# Mutating a minibinder against an elongation factor G-binding protein

The target was the Mycobacteriales elongation factor G-binding protein C-terminal treble-clef zinc-finger domain-containing protein.

Target sequence: MNKYSQKQILDAFRGATRSEVKKVTFPLDFDDVDFDRREFYGWRDRKMPRRAYIVVEHDDELVALILNRAEAKPSRRAMCAWCRDVDLSEEAVLYTVRRGGSNGRRGDTLGTLVCSGFSCSKHARKLPPAFHKGTDLKAIREEQVAGLRQRVHSFVAEVLSTED

Starting binder: MKRIFILEGDFKDKNGKTRRAKILAEVISELVDGPVPIHVRFRKDNKEASDKLIDKAVAELLKKILNQ

Predicted structure:
């Protein structure tokens, strides 16, 4: 995705109060983030251990969301719903988000299992083991990356939707 | 596959009185022996119930689904 400043990201939050946006922290190494190889950018808050954020280009707009990390125990049966990394290279945890914002709406809360550190783009680019001659590993990787992109966008669309 | 769970928790209403709410959890997951992705929608039966009830519901739900 394109490179964005902290200010651009802060202005892109949806369904968040001004107070919530003011409390957002970025990683100390934010200036080193490689946006070019990411289908979305996610990070955990430095001060609030259960607070996290994602930012994504969605329908030609920048969309940022506030997520909350569940305190549930890690499980080897938990797979990331976005990258679907079968190797379980990163612990998947349940992140939750409120639908449709807070002002005048009492929407649902959505939850999905996601790589705890949001390294989904890296996992989707891993080459699978070759099982036979003629395996097109580049095409498989491109399908994995496209699948990641689609599932992230579907989640964002559901968060922004007010329909049941 | 879609499964529906009903979870319960306590909250304080606007008058400070302890009330009990039900949380409907609509879960989309696969019934497999291996690792499973999970997507869930939580709905409270009382809009005054705090989001902290969702935290308790998540822990309870993941225990039931993942055998934690």
């Amino acid at each position: 995705m394109n490179k964005y400043s902290q200010k651009q990201i802060l202005d892109a939050f949806r369904g968040a109060t001004r107070s919530e946006v003011k409390k957002v922290t970025f990683p100390l190494d934010f200036d080193d983030v490689d946006f070019d190889r990411r289908e979305f950018y996610g990070w955990r808050d430095r001060k609030m251990p259960r607070r996290a954020y994602i930012v994504v280009e969605h329908d030609d707009e920048l969309v940022a969301l506030i997520l909350n990390r569940a305190e549930a125990k890690p499980s080897r049966r938990a797979m990331c719903a976005w990258c679907r990394d079968v190797d379980l290279s990163e612990e998947a945890v349940l992140y939750t988000v409120r639908r449709g914002g807070s002002n005048g709406r009492r929407g649902d809360t959505l939850g999905t299992l996601v790589c705890s550190g949001f390294s989904c783009s890296k996992h989707a680019r891993k080459l699978p083991p070759a099982f036979h001659k003629g395996t097109d590993l580049k095409a498989i990787r491109e399908e994995q990356v496209a699948g990641l992109r689609q599932r992230v966008h579907s989640f964002v669309a559901e968060v922004l939707s007010t329909e049941d | 596959m879609k499964r529906i769970f009903i979870l319960e928790g306590d909250f304080k209403d606007k008058n400070g009185k302890t009330r009990r709410a039900k949380i409907l959890a609509e879960v989309i997951s696969e019934l497999v022996d291996g690792p499973v992705p999970i997507h869930v929608r939580f709905r409270k039966d009382n809009k005054e119930a705090s989001d902290k009830l969702i935290d308790k519901a998540v822990a309870e739900l993941l225990k039931k689904i993942l055998n934690q």

All structures here, and every gain, loss or tie, are computational estimates rather than measurements.

## Trial 1: V40→D

With V40→D installed, the binder was predicted to be far inferior to the parent sequence (the best design so far). The valine, on binder strand 3, had rested against target L94 and G111 and made a backbone hydrogen bond with G111. The variant had no reliable pose, probably because burying a charge beside leucine is costly.

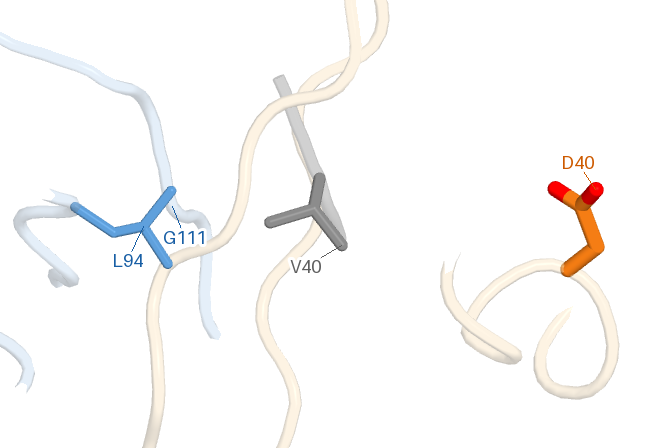
V40→D overlaid on the earlier pose near target L94 and G111, with the old side chain gray, the new one orange and target residues blue. The close-ups each come from a single predicted structure, whose polar contacts are dashed; the text goes by what most predictions agree on, which may be fewer bonds.

## Trial 2: R43→K

Introducing R43→K left predicted binding about the same. The arginine, also on strand 3, had formed salt bridges with target D108 and D164, while lysine simply lay against D108. Those bridges seemed dispensable here, but the tie was not adopted.

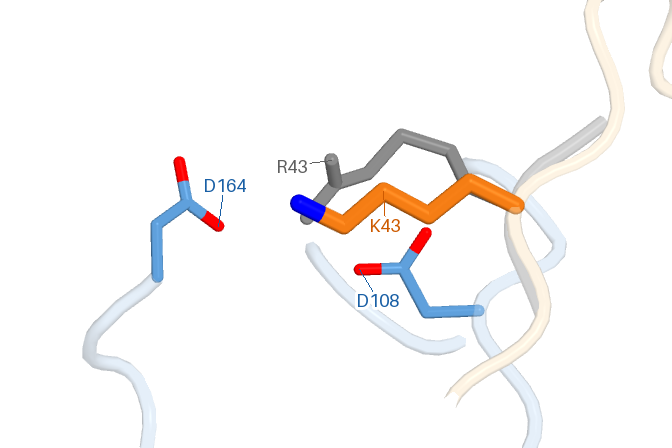
R43→K beside target D108 and D164.

## Trial 3: D51→E/D55→N

D51→E/D55→N was an affinity-neutral change in the model and was not kept. These helix aspartates had paired with target R98 and R50, respectively. E51 found no lasting partner and N55 only brushed target E71, suggesting that the original ion pairs contributed little, as is common near solvent.

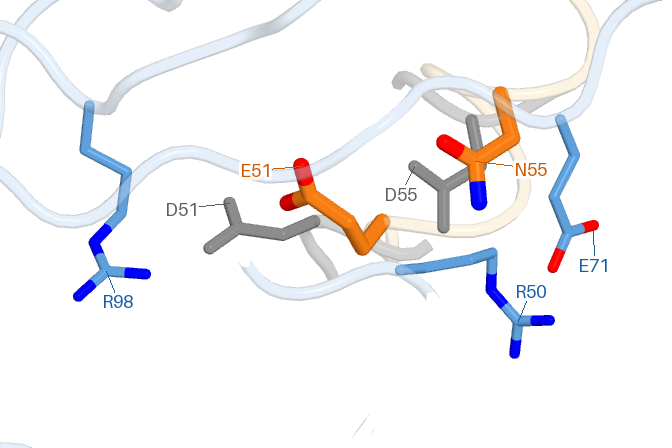
D51→E/D55→N with target R50, E71 and R98.

## Trial 4: I38→M/F42→L

The predicted affinity conferred by I38→M/F42→L exceeded that of the parent sequence, and both mutations were carried forward. On strand 3, M38 preserved isoleucine's backbone hydrogen bonds to target T112 and L113 and its packing against L113. L42 kept the backbone bond to target T109 but lost phenylalanine's packing there.

Binder H39 switched from target F155 and E158 to T112, and binder L62 reached target L94. The more flexible side chains may have let strand and helix settle better, though this trial could not credit either mutation alone.

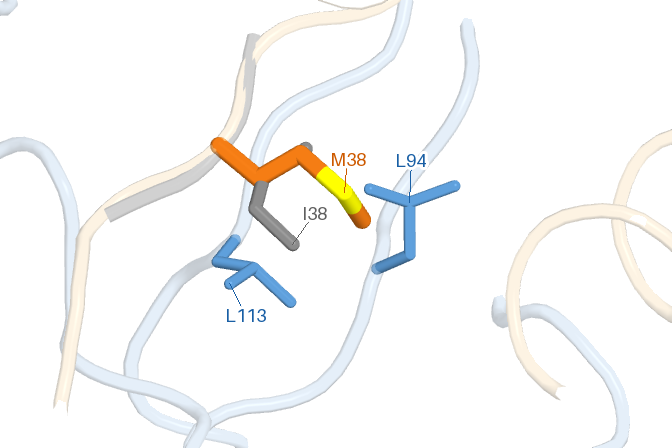
I38→M with target L94 and L113.

## Trial 5: K47→P

With K47→P installed, the binder was predicted to be equivalent, so the parent sequence stayed. This loop lysine had no persistent target contact in the parent sequence. Proline leaned against target R106, apparently adding little.

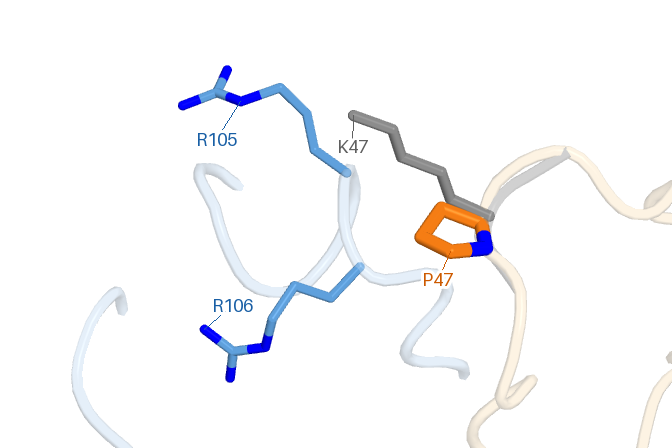
K47→P near target R105 and R106.

## Trial 6: D55→W/Q68→Y

Introducing D55→W/Q68→Y sharply weakened predicted binding. Position 55 traded its salt bridge with target R50 for a glancing contact with T96. At the binder's C-terminus, a hydrogen bond to the target K73 backbone gave way to packing against P74.

Binder P35 also left target R77 and M79, and binder V36 lost its backbone bond to R77. Since trial 3 tolerated losing the R50 bridge, aromatic bulk disturbing the pose seemed the likelier cause.

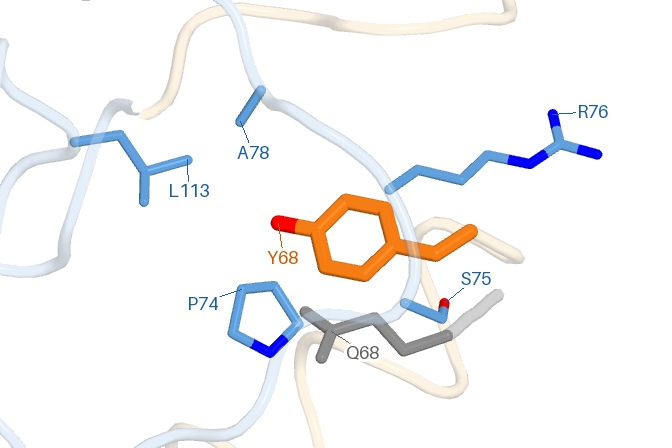
Q68→Y near target P74, S75 and R76, with the old binder overlaid on the new pose.

## Trial 7: H39→N/L66→M

H39→N/L66→M was computed to be an affinity-reducing change. N39 retained histidine's hydrogen bond to target T112, but neighboring binder M38 lost its own. At the helix end, leucine had nestled against target S75 and R77, whereas methionine touched S75 and A78. Either shift could have been responsible.

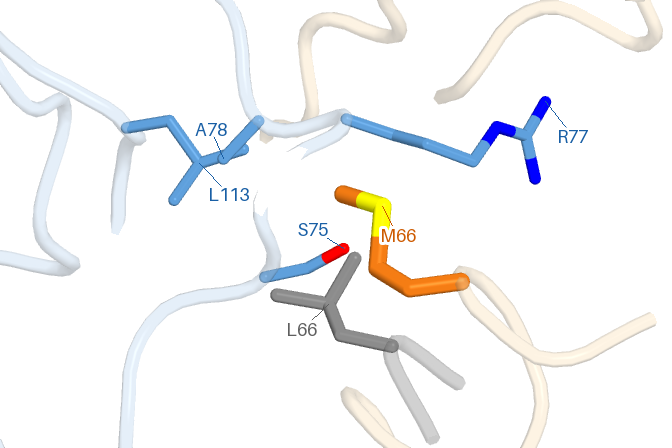
L66→M with target S75, R77, A78 and L113.

## Trial 8: R43→E/D55→Y

The predicted affinity conferred by R43→E/D55→Y trailed that of the parent sequence by a wide margin. Position 43 went from salt bridges with target D108 and D164 to a negative charge beside D108, which was probably repulsive. Y55 exchanged the bridge to target R50 for packing and a hydrogen bond with target N68. Binder V36 also lost its backbone bonds to target R77 and M79, so the damage was not just local.

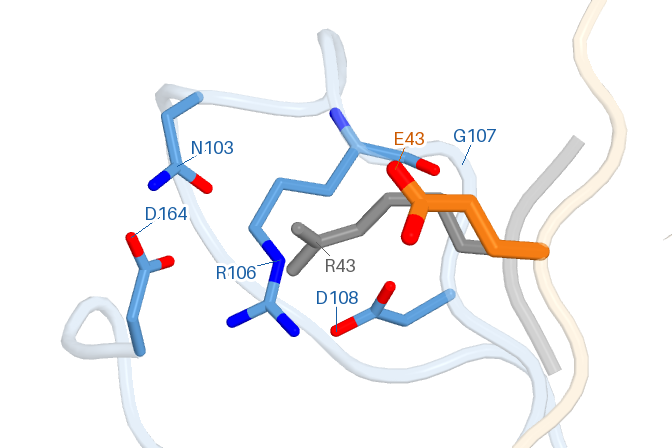
R43→E near target R106, D108 and D164.

## Trial 9: P37→S

With P37→S installed, the binder was predicted to be far inferior. This proline, just before strand 3, had sat against target M79 and A81, while serine only grazed M79, R84 and L113. Binder L62 and L66 also lost packing with target L94 and R77, respectively. The ring probably supplied both nonpolar surface and a rigid entry into the strand.

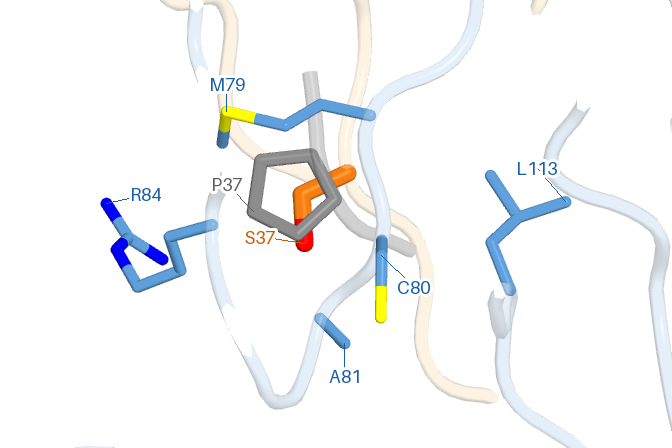
P37→S with target M79, A81, R84 and L113.

## Trial 10: V36→D/Q68→W

Introducing V36→D/Q68→W greatly weakened predicted binding. The loop valine had made backbone hydrogen bonds with target R77 and M79, but aspartate merely skimmed M79 and L113. W68 replaced the bond to target K73 with packing against P74 and L113. The loop's loosened hold was a plausible cause, although the tryptophan may have contributed.

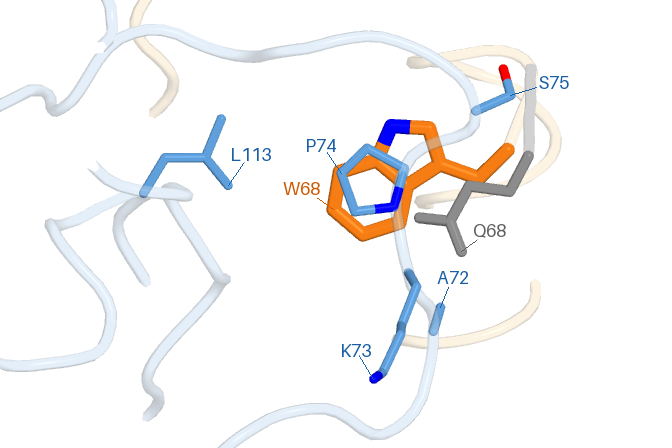
Q68→W with target K73, P74 and L113.

## Trial 11: R43→P/D51→N

R43→P/D51→N was a strongly affinity-reducing change in the model, which found no dependable pose. The original residues had formed salt bridges, R43 with target D108 and D164 and D51 with target R98. Those had looked expendable in trials 2 and 3, so suspicion fell on proline, which lacks a backbone NH and can distort a strand.

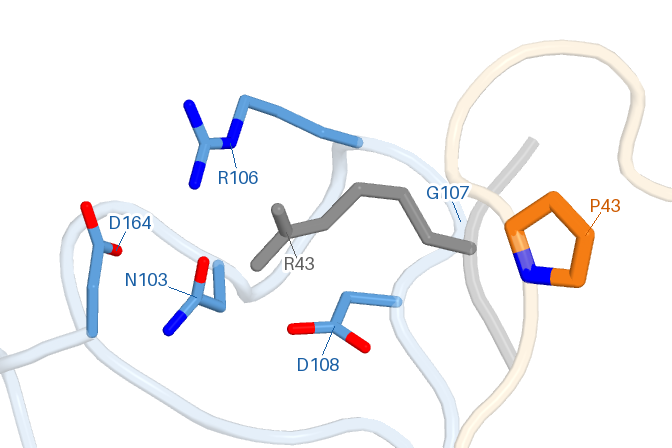
R43→P near target R106, D108 and D164.

## Trial 12: P35→T/R41→Q

The predicted affinity conferred by P35→T/R41→Q fell far below that of the parent sequence. The loop proline had touched target R77, M79 and L88, and threonine kept only L88. On strand 3, Q41 still lay against target L110 but lacked arginine's salt bridge to E158. Binder V36 lost its backbone bonds to the target as well. The mutations' separate effects could not be told apart here.

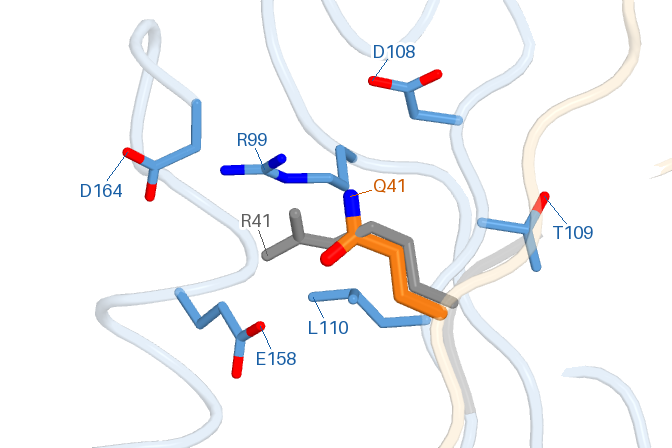
R41→Q with target R99, L110 and E158.

## Trial 13: V32→R/V36→D

With V32→R/V36→D installed, the binder was predicted to be much poorer. Loop position 32 lost its backbone hydrogen bond to target R77 and found no stable replacement. D36 again gave up the bonds to target R77 and M79. The repeat of trial 10 cast suspicion on aspartate, though it was never tested alone.

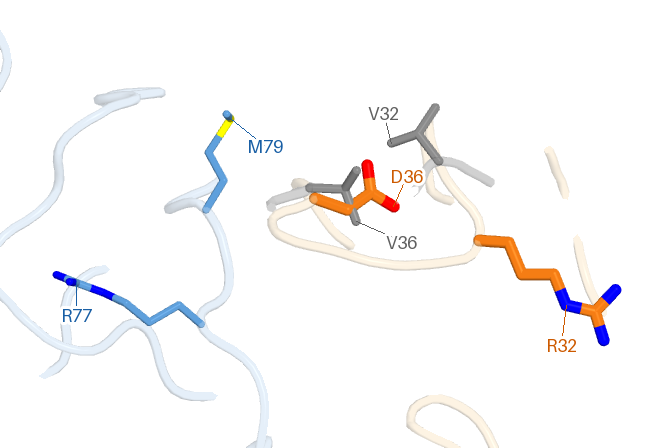
V36→D/V32→R beside target R77 and M79.

## Trial 14: P37→G

Introducing P37→G weakened predicted binding, though less than serine had. Proline's packing against target M79 and A81 dwindled to faint contact with M79 and L113, and binder L66 again left target R77. Both replacements pointed to the value of a stiff, nonpolar ring.

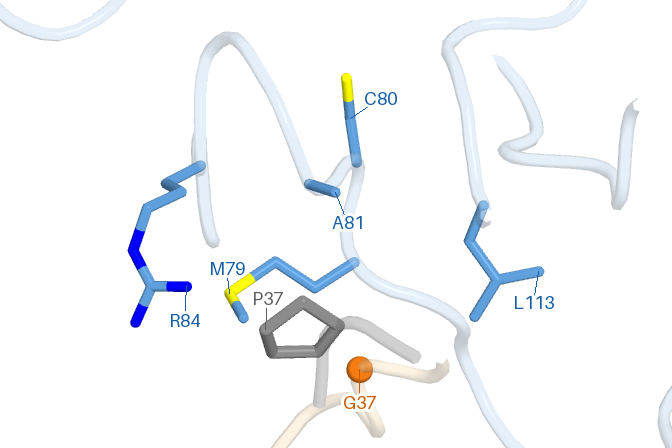
P37→G with target M79, A81 and L113.

## Trial 15: R41→Q

R41→Q alone was computed to be a strongly affinity-reducing change. Packing against target L110 survived, but the salt bridge to E158 disappeared, as did binder V36's backbone bonds to target R77 and M79. Removing the positive charge near target R99 did not compensate. Arginine probably helped anchor the whole pose, and its loss could have accounted for trial 12.

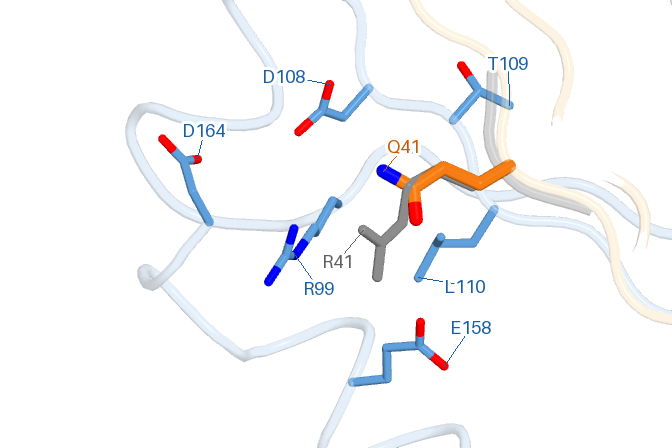
R41→Q with target R99, D108, L110 and E158.

## Trial 16: L42→F

The predicted affinity conferred by L42→F trailed that of the parent sequence. Restoring phenylalanine kept the backbone bond to target T109 and added packing there, but binder I54 lost T109 and binder L62 lost target L94. The ring may have crowded the helix away, which supported a role for leucine in trial 4's gain.

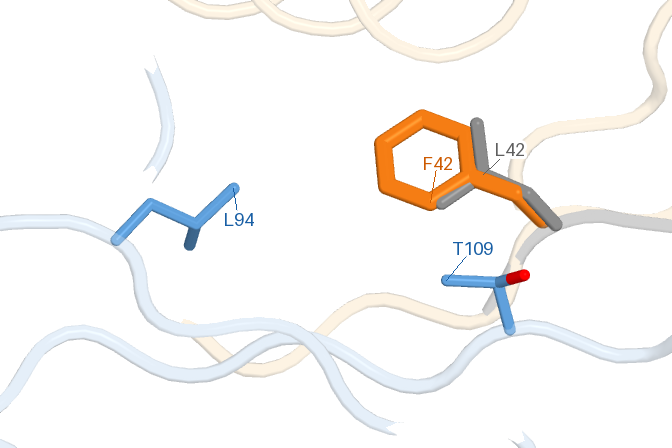
L42→F with target L94 and T109.

## Trial 17: V36→T

With V36→T installed, the binder was predicted to be superior, and it became the parent sequence. Threonine, β-branched like valine and uncharged unlike aspartate, preserved the backbone bonds to target R77 and M79. Binder P35 left target R77, while binder E30 gained a salt bridge with target R84. That bridge had also appeared in several weaker variants, so the contacts did not fully explain the gain.

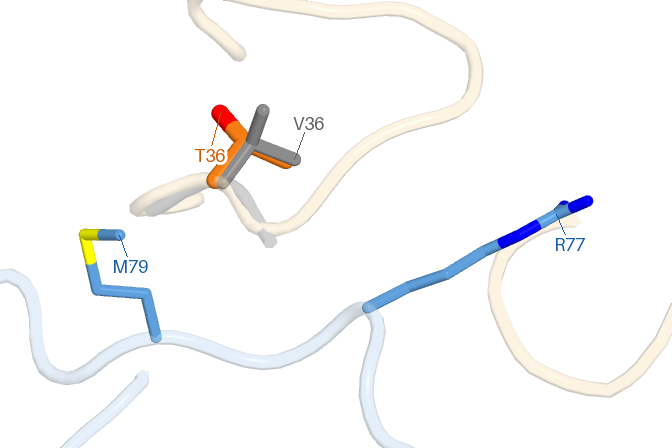
V36→T beside target R77 and M79.

## Trial 18: P35→Q/L42→F

Introducing P35→Q/L42→F weakened predicted binding. Q35 exchanged proline's contact with target L88 for packing against R77 and M79 and a hydrogen bond to the R76 backbone. Position 42 kept its contacts with target T109, but binder I54, L62 and D51 lost target T109, A72 and R98, respectively. This echoed the helix disturbance in trial 16, leaving glutamine's own effect unclear.

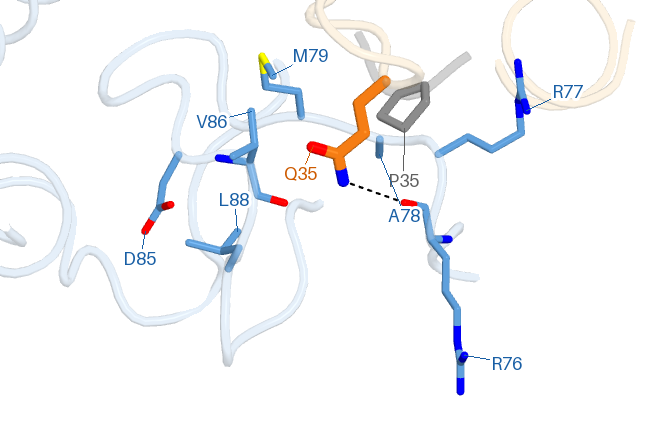
P35→Q with target R76, R77, M79 and L88.

## Trial 19: R43→K

This time, R43→K was a strongly affinity-reducing change in the model. In this parent sequence, arginine lay against target D108, near R106, with no salt bridge, and lysine only grazed D108. That small difference did not explain so large a drop, but the contrast with trial 2 suggested that tolerance for lysine depended on the rest of the binder.

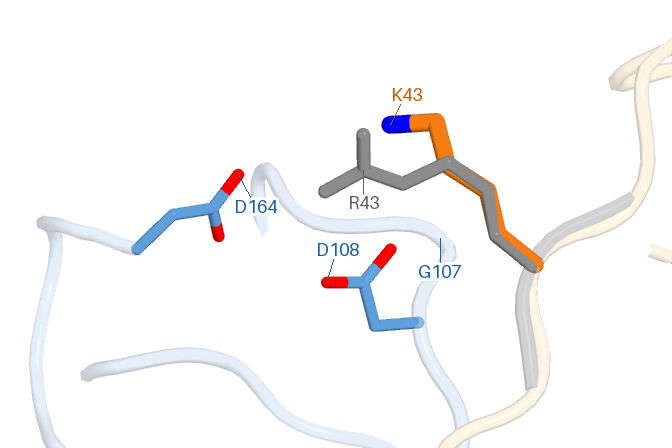
R43→K with target G107, D108 and D164.

## What this target wants from a binder

The best design came from trial 17 and carried V36→T/I38→M/F42→L. It was predicted to bind far better than the starting binder, with a confidently modelled interface.

Final binder: MKRIFILEGDFKDKNGKTRRAKILAEVISELVDGPTPMHVRLRKDNKEASDKLIDKAVAELLKKILNQ

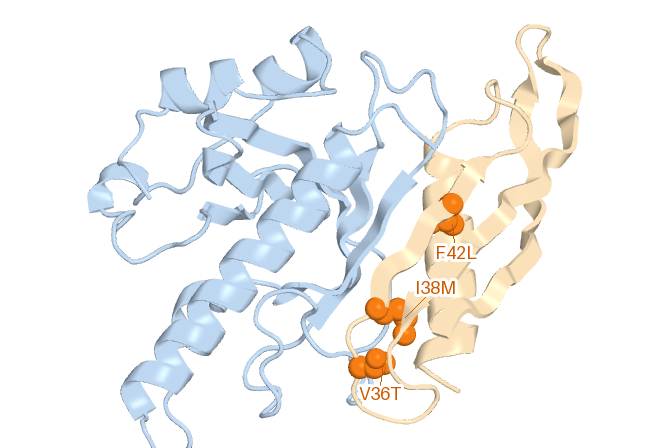
The final complex, with the target pale blue, the binder pale orange and side chains that differ from the start as orange spheres.

The predictions favored a binder strand whose backbone paired with target T109, G111 and L113. That strand did best with nonpolar M38 against target L113, V40 against L94, arginine at 41 reaching E158, and leucine rather than phenylalanine at 42. Arginine was the safest choice at 43, beside target D108.

In the preceding loop, they favored uncharged, β-branched threonine at 36, backbone-bonded to target R77 and M79, and proline at 37 against M79 and A81. The binder's helix added nonpolar packing through I54, V58, L62 and L66, although these were never tested singly.

The clearest things to avoid were aspartate at 40, replacing P37 and neutralizing R41. Aspartate at 36, glutamate or proline at 43, and aromatics at 55 or 68 also fared badly in the predictions, but were only tried in pairs.